Reshaping a nanobody against a bacterial DUF4258 protein

A phenylalanine on a β-strand, with other aromatic rings on one side and an acidic loop on the other, marks the site on our target, a bacterial DUF4258 domain-containing protein. The binder is a nanobody. All structures and binding outcomes here are computed predictions, not measurements.

Target sequence: MSKIGVHPRVARRHPEVTPEDVAAAMRGMISYRQRPTGEWLAVGLDGRGRLIELVYQYDEEDDFFFVFHGMTPPSGKTLRELGLER

Starting nanobody: EVQLVESGGGVVQPGGSLRLSCAASGFSLSNTIMYWYRQAAGIERELIASIYFDGDTDYVDSVKGRFTISRDNSENTMYLQMNSLRAEDTGLYYCAAKEYTITGIYKYWGQGTLVTVSS

Co-folded model of the target and the binder:
């Protein structure tokens, strides 16, 4: 099982998104891309069926994800960026 | 400025105990995995213990049950409690950190502290 770390600012900024919700959304990821600045942007489904917008880094060496941002619902900009907006 | 400074090394008899410290500055432990490595003469540096952001720990088999990694976020310091020391534990002990930021993943090393287990 890949390890997932969650920055404390996620719950501080968005109390409705817990570290457990972030972990679930990371495992239920439906779309992602790496931005030119190196961070990853994604959207995933959490255990409650909510779409969670995520920003994270992936450490290939240790197979470890660290999430800096988690928000629900995803912004329109995020949905467009990931090709999820019709 | 990022720094990792180890302390607590020394000479100890077999069966004895030592507590190593690694004082960190310039980054927050909340987004950092911290590590202890050791290097004995003629052997490559080996990872012996890890502590994650959530407090989960991991150890190599040769130190399980004898060594305990911990950290105190308020002191920005990591520790290694070493009990039941053996001659094969002799070596240079390094702390290391991986800091995860939005812009990248950065690895830092301390300079090491010497542990000698000798009769």
């Amino acid at each position: 099982m890949s390890k997932i770390g969650v920055h404390p600012r996620v719950a501080r900024r968005h109390p409705e998104v817990t570290p457990e919700d972030v972990a679930a959304a990371m495992r239920g990821m439906i779309s992602y891309r790496q931005r030119p600045t190196g961070e990853w942007l994604a959207v995933g489904l959490d255990g409650r069926g909510r779409l969670i917008e995520l920003v994270y880094q992936y450490d290939e060496e240790d197979d470890f994800f660290f999430v800096f941002h988690g928000m629900t619902p995803p912004s329109g900009k995020t949905l467009r960026e990931l090709g999820l907006e019709r | 400025e990022v720094q990792l400074v180890e302390s607590g090394g020394g000479v100890v008899q077999p069966g004895g105990s030592l507590r190593l410290s690694c004082a960190a500055s310039g980054f927050s432990l909340s987004n950092t995995i911290m590590y202890w490595y050791r290097q004995a003469a003629g052997i490559e540096r080996e990872l012996i213990a890890s502590i994650y952001f959530d407090g989960d720990t991991d150890y190599v088999d040769s130190v399980k049950g004898r060594f305990t990694i911990s950290r105190d976020n308020s002191e920005n310091t990591m520790y290694l409690q070493m009990n039941s020391l053996r001659a094969e534990d002799t070596g240079l002990y390094y702390c290391a950190a991986k800091e995860y930021t939005i812009t990248g993943i950065y690895k830092y090393w301390g300079q090491g502290t010497l542990v000698t287990v000798s009769s």

Numbering runs sequentially along each chain, not by an antibody scheme. That phenylalanine is the target's Phe64, and the nanobody initially meets it with Ile33 from CDR1, Tyr52 from CDR2 and Tyr100 from CDR3. Nearby, the nanobody's Lys98 forms salt bridges with target Asp59, Glu61 and Asp62. Each round makes one or more replacements in the best nanobody so far, which we call the parent.

We begin with leucine in place of Gly104, in CDR3, and the prediction comes out level with the parent. Like the glycine, the leucine only grazes target Gln57. Its neighbour Thr103 gains packing on target Thr37 and a backbone hydrogen bond to Gln57, but these bring no evident benefit, so the glycine stays.

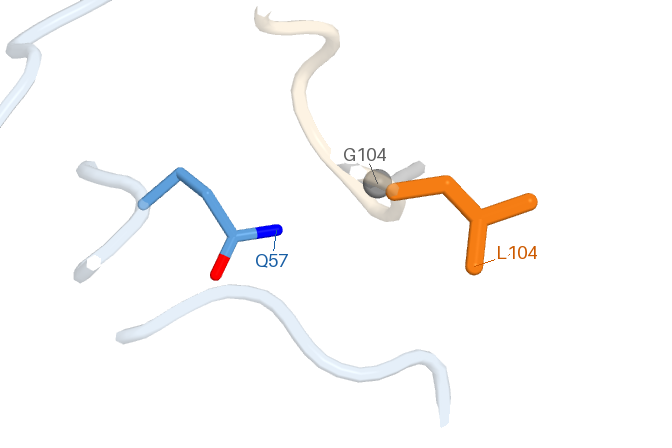
Leucine in place of Gly104 near target Gln57, with the old side chain gray, the new one orange and target residues blue. Throughout, dashed lines are the polar contacts of just the one model drawn; the text goes by what most predictions agree on, which may be fewer bonds.

The next round puts asparagine in place of Tyr100, valine in place of Thr101 and leucine in place of Ile105. This design comes out far behind in the prediction and is dropped. In the parent, Tyr100 lies against target Asp59, Phe64 and Phe66 and hydrogen-bonds to the aspartate, Ile105 also rests on Asp59, and Thr101 skims target Gln57 and Phe68. The variant cannot be placed reliably on the target. Loss of the ring is a plausible cause, but the replacements are not separated.

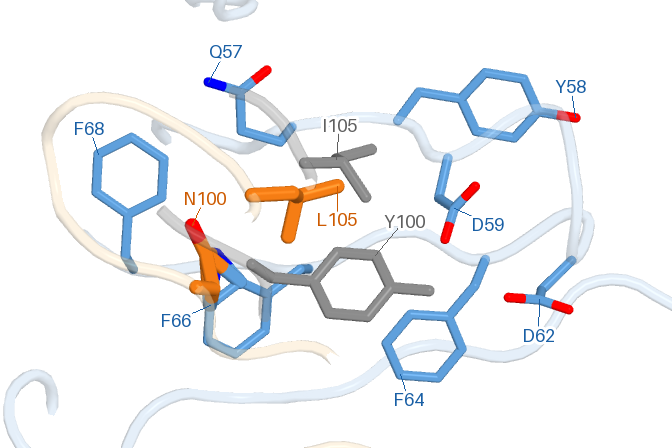
Asparagine in place of Tyr100 and leucine in place of Ile105, with target Asp59, Phe64 and Phe66.

With glycine in place of Ser30, in CDR1, the prediction is about even. The serine just brushes target Pro8 and the glycine makes no lasting contact, so little seems to be at stake. The parent stands.

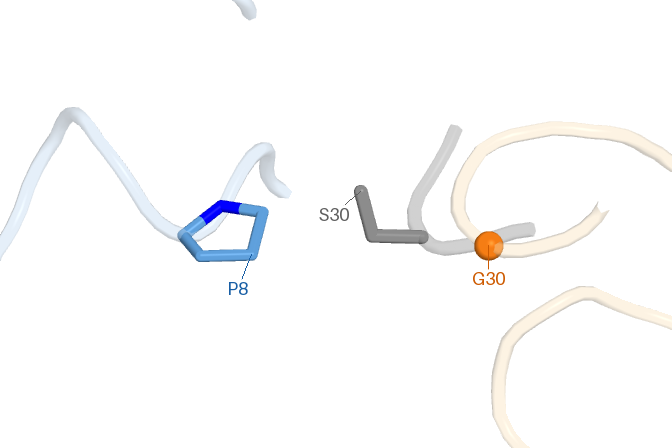
Glycine in place of Ser30, near target Pro8.

Leucine in place of Asn31 comes out ahead in the prediction. The asparagine lies against target His7 and Phe66, whereas the leucine settles on His7 and Pro8, at the start of a helix. A nonpolar side chain probably suits those rings better than an amide that prefers water. This becomes the parent.

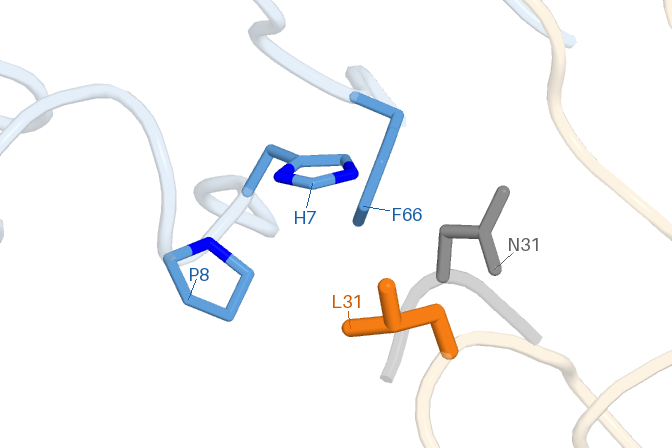
Leucine in place of Asn31, with target His7, Pro8 and Phe66.

Serine in place of Ile105, together with histidine in place of Lys107, falls behind in the prediction. The isoleucine packs against target Gln57 and Asp59, while serine hardly reaches Gln57. Either residue at 107 only grazes target Glu61. Lost packing may be the cost, even though Thr101 gains a backbone hydrogen bond to target Gln57 and Ile102 now touches target Arg9. Neither replacement is kept.

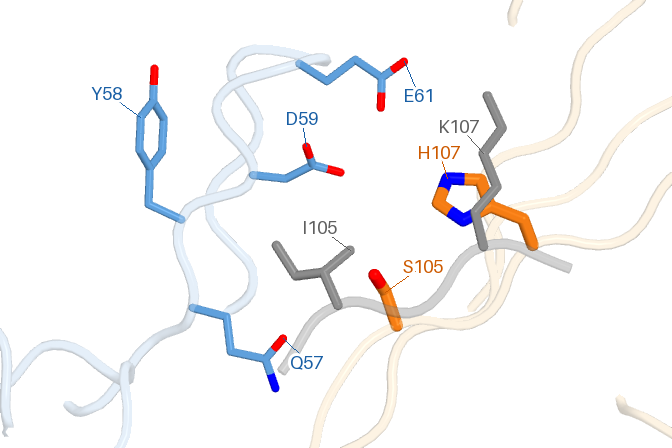
Serine in place of Ile105 and histidine in place of Lys107, with target Gln57, Asp59 and Glu61.

Isoleucine in place of Leu31 leaves the prediction essentially unchanged. It sits more loosely, just touching target His7, Pro8 and Phe66, which suggests that nonpolar character matters more here than exact fit. Leucine remains.

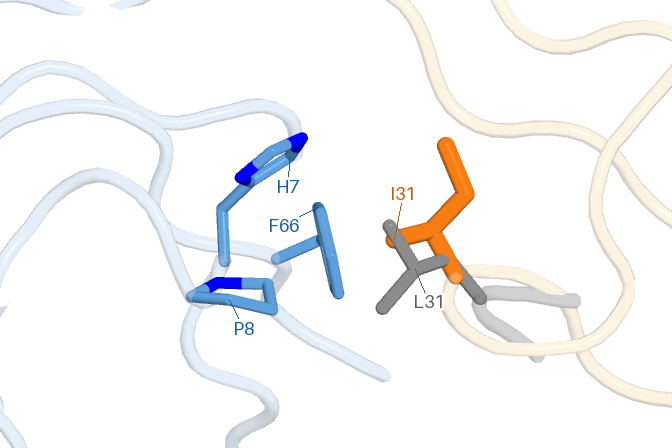
Isoleucine in place of Leu31, beside target His7, Pro8 and Phe66.

Next is phenylalanine in place of Tyr100, which comes out ahead in the prediction and is carried forward. The ring still packs against target Asp59, Phe64 and Phe66, but the hydrogen bond to Asp59 goes with the hydroxyl. A partly buried hydroxyl must give up its water, and this bond may not repay that cost, particularly when the nanobody's Lys98 already partners the aspartate.

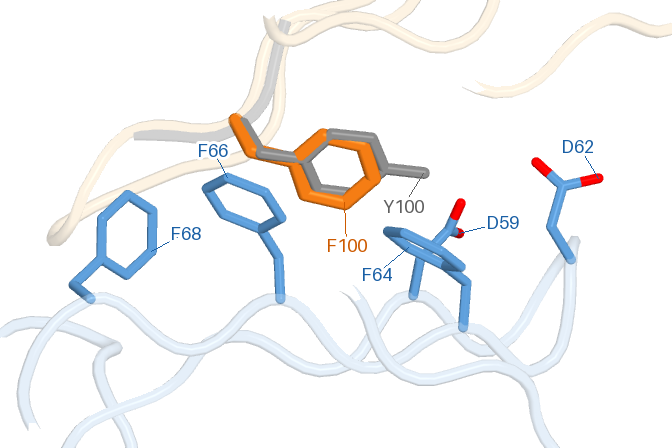
Phenylalanine in place of Tyr100, among target Asp59, Phe64 and Phe66.

In CDR2, phenylalanine in place of Tyr52 and proline in place of Phe53 together move the design ahead in the prediction. Phe52 keeps target Lys3 and Phe64 and adds Asp62, which the nanobody's Ile33 now reaches too. Pro53 gives up target Gly5 and Phe66, retaining only Phe64. Proline may steady the loop or let it sit closer, though the gain could also come from position 52. Both enter the parent.

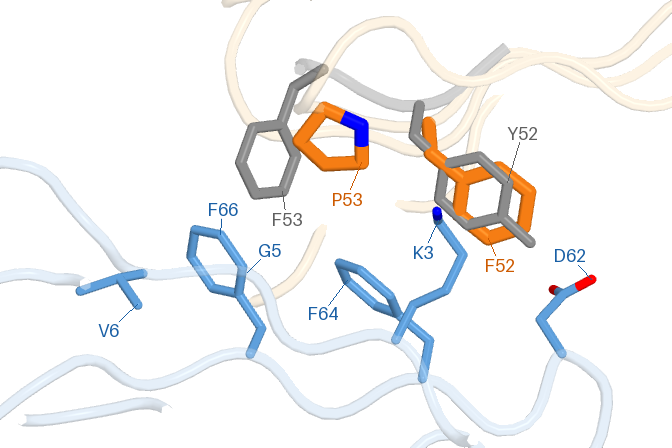
Phenylalanine in place of Tyr52 and proline in place of Phe53, with target Lys3, Gly5, Asp62, Phe64 and Phe66.

Isoleucine in place of Glu99 comes out level in the prediction. Although the position lies between interface residues of CDR3, neither side chain holds a contact with the target, and the glutamate stays.

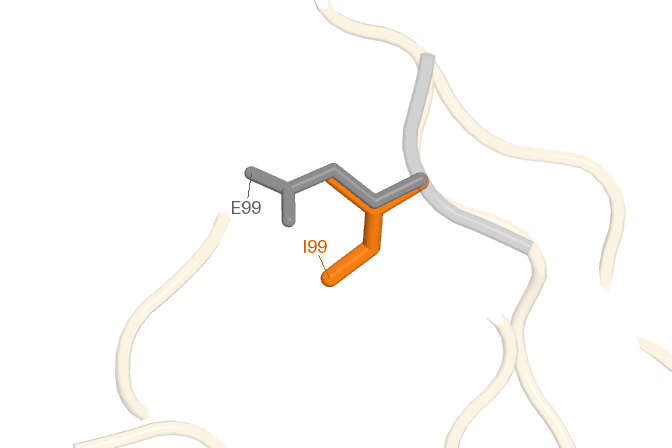
Isoleucine in place of Glu99, with no target residue close enough to draw.

Another round combines glycine in place of Ser30, serine in place of Thr32 and asparagine in place of Asp58. The combination comes out ahead in the prediction and becomes the parent. None of these positions steadily touches the target before or after, so contacts do not explain the gain. Loop shape or the loss of a negative charge might contribute; Gly30 alone made no difference in the starting design.

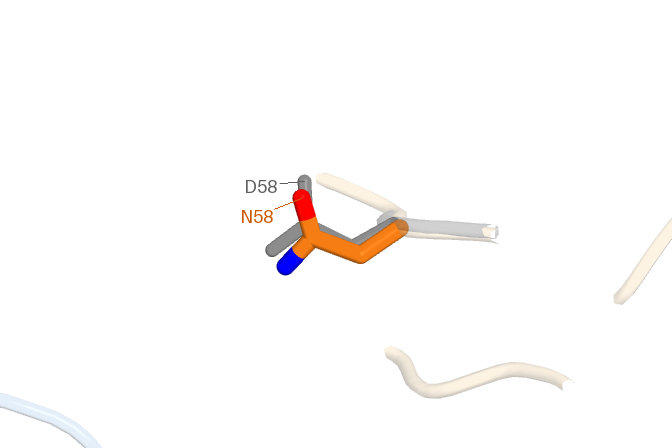
Asparagine in place of Asp58, with no target residue within drawing distance.

Aspartate in place of Gly30 with phenylalanine in place of Pro53 comes out behind in the prediction. Position 30 stays clear of the target. The restored ring adds target Gly5 to its Phe64 contact and Lys107 gains a salt bridge to target Glu61, but Asp56 stops packing on target Lys3. The ring may be displacing CDR2, although the added charge could also matter. We keep the parent.

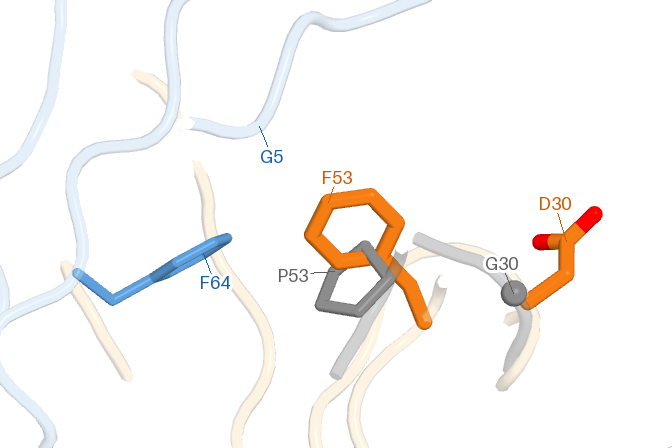
Phenylalanine in place of Pro53 and aspartate in place of Gly30, with target Gly5 and Phe64.

Threonine in place of Ser28 makes no real difference to the prediction and is not adopted. It is a conservative replacement in a part of CDR1 where neither residue keeps hold of the target.

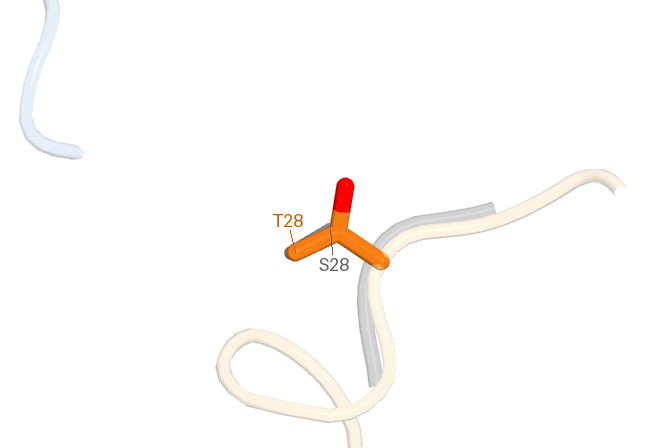
Threonine in place of Ser28, with no target residue near enough to show.

With threonine in place of Lys98 and asparagine in place of Ile102, the design comes out far behind in the prediction. The short, neutral threonine loses the salt bridges to target Asp59, Glu61 and Asp62. Asn102 keeps the backbone hydrogen bond to target Gln57 and the packing on Phe68, trading contact with target Glu39 for a hydrogen bond to Arg9. Lys107 now pairs with target Asp59 and Glu61, and Thr101 makes a backbone hydrogen bond to Gln57, without rescuing the design. I suspect the missing Lys98 most, though it is not tested alone. Both replacements are discarded.

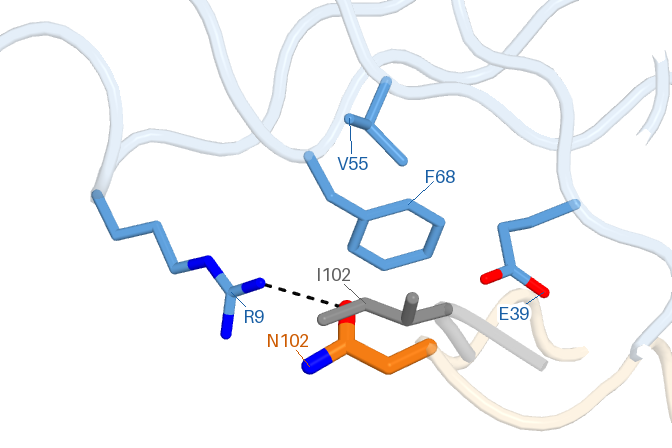
Asparagine in place of Ile102, with target Arg9, Glu39, Val55 and Phe68.

Valine in place of Tyr35 lands behind the parent in the prediction. The tyrosine hydrogen-bonds to target Asp62, whereas valine makes no steady contact, and a new salt bridge from Lys107 to target Glu61 does not compensate. The tyrosine's reach and hydroxyl appear useful at this acidic loop, and it stays.

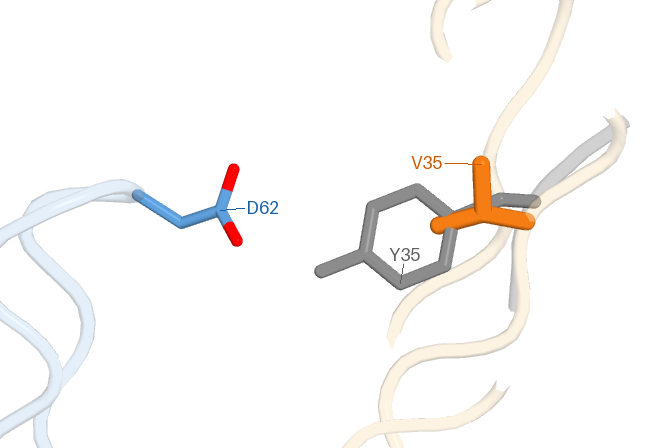
Valine in place of Tyr35, near target Asp62.

Pairing isoleucine in place of Leu31 with histidine in place of Phe52 puts the design behind in the prediction, so neither is kept. Ile31 covers target His7, Pro8 and Phe66, as the leucine now does. His52 holds target Lys3 and Phe64 but loses Asp62. Since isoleucine was neutral in an earlier parent, the smaller, more polar ring at 52 is the likelier cause.

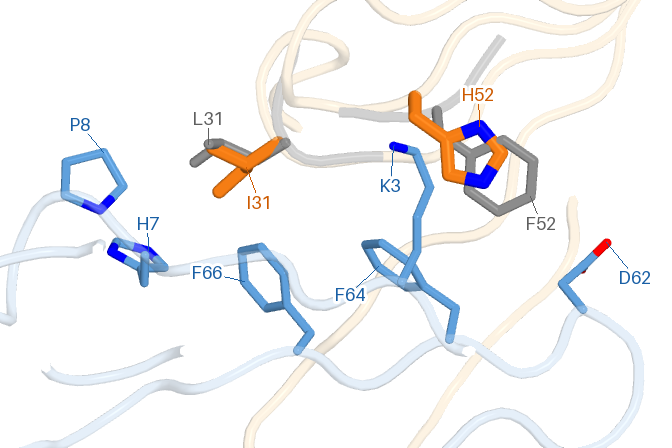
Isoleucine in place of Leu31 and histidine in place of Phe52, with target Lys3, His7, Pro8, Asp62, Phe64 and Phe66.

Tryptophan in place of Pro53 comes out far behind in the prediction. The indole reaches target Gly5 and Phe66 as well as Phe64, and Lys107 pairs with target Glu61, but Leu31 loses its own contact with Phe66. This single replacement suggests that bulk at 53, or the loss of proline's backbone constraint, disturbs how the neighbouring loops sit. Proline is retained.

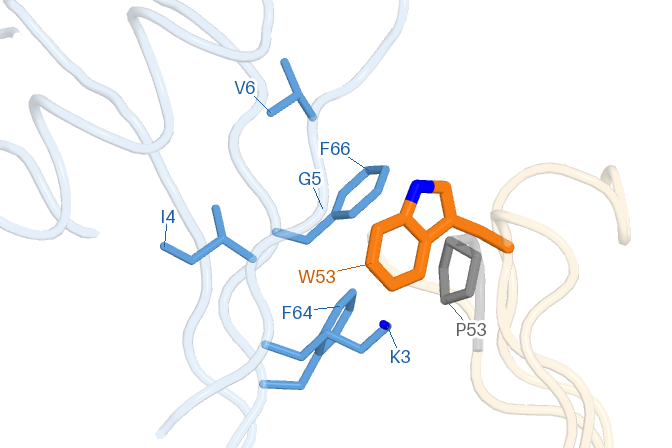
Tryptophan in place of Pro53, with target Gly5, Phe64 and Phe66.

For histidine in place of Phe100, the prediction falls behind the parent. Histidine keeps the packing on target Asp59, Phe64 and Phe66 and restores a hydrogen bond to Asp59, while Thr101 gains a backbone hydrogen bond to target Gln57. As with tyrosine, a ring that bonds to the aspartate fares less well than phenylalanine, probably because this spot is mainly hydrophobic. Phe100 stays.

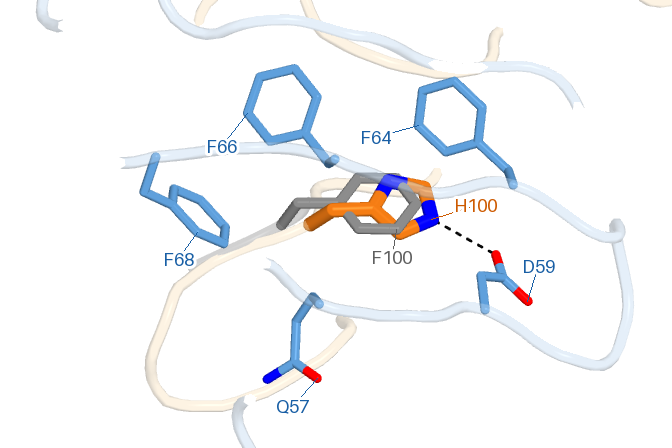
Histidine in place of Phe100, with target Gln57, Asp59, Phe64 and Phe66.

Phenylalanine in place of Pro53 and tyrosine in place of Phe100, both starting residues, come out far behind in the prediction and are not kept. Phe53 regains target Gly5 and Phe66, and Tyr100 its hydrogen bond to target Asp59. Meanwhile Leu31 loses target Phe66 and Ile33 loses target Asp62. The contacts regained seem to come at the expense of CDR1, in line with earlier rounds favoring Pro53 and Phe100.

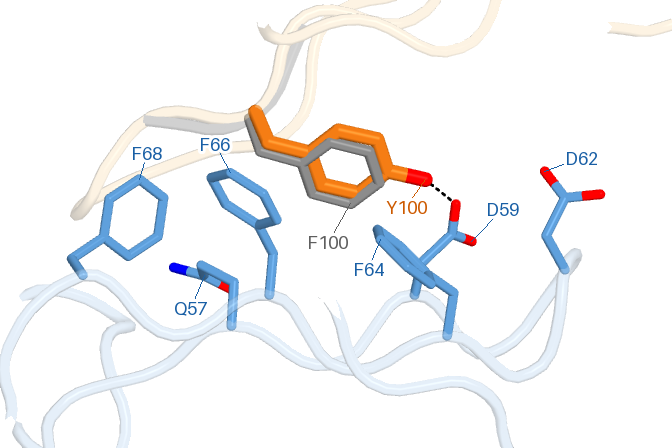
Tyrosine in place of Phe100, with target Asp59, Asp62, Phe64 and Phe66.

Tryptophan in place of Phe52, glutamate in place of Asp56 and asparagine in place of Ile105 come out behind in the prediction. Trp52 touches the same target residues as the phenylalanine. Glu56 keeps the salt bridge to target Lys3 but no longer packs against it. Asn105 stays on target Gln57 and exchanges packing on Asp59 for a hydrogen bond to the backbone of target Tyr58, while Lys107 pairs with target Glu61. Lost packing may outweigh the polar gains, but no single replacement can be blamed. The parent stands.

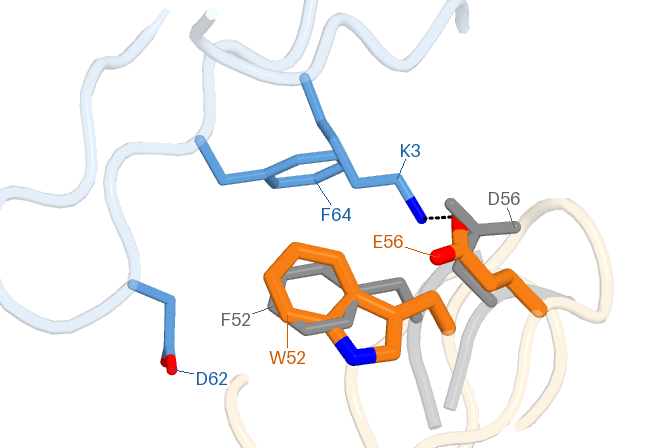
Tryptophan in place of Phe52 and glutamate in place of Asp56, with target Lys3, Asp62 and Phe64.

The best design overall therefore carries Gly30, Leu31, Ser32, Phe52, Pro53, Asn58 and Phe100. It comes out far ahead of the starting nanobody in the prediction, with a confidently modelled interface.

Final nanobody: EVQLVESGGGVVQPGGSLRLSCAASGFSLGLSIMYWYRQAAGIERELIASIFPDGDTNYVDSVKGRFTISRDNSENTMYLQMNSLRAEDTGLYYCAAKEFTITGIYKYWGQGTLVTVSS

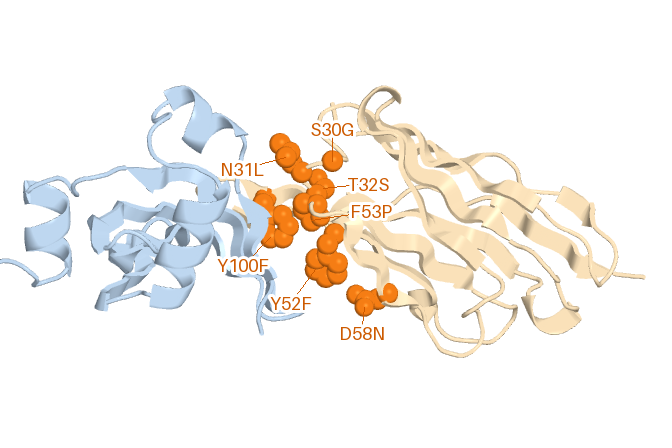
The final complex, with the target pale blue, the nanobody pale orange and side chains that differ from the start as orange spheres.

What the predictions favor on this target is a nonpolar cover over Phe64 and Phe66, with charged and polar partners around it. On the nanobody, that means phenylalanine at 100, supported by Ile33 and the pairing of Phe52 with a compact Pro53, and an aliphatic residue at 31 against target His7 and Pro8. Ile102 extends the cover to target Glu39 and Phe68, and Ile105 to target Gln57 and Asp59, although neither is varied alone. At the rim, the favored design keeps Lys98 and Tyr35 facing the target's acidic loop, and Asp54 and Asp56 paired with target Lys3.

The predictions argue against large rings at nanobody position 53, polar side chains at 100 and a short residue at 35. Less directly, they also disfavor removing the charge at 98 or putting small polar residues at 52, 102 and 105. An added hydrogen bond or salt bridge is a poor guide by itself, since many designs that gain one still come out behind.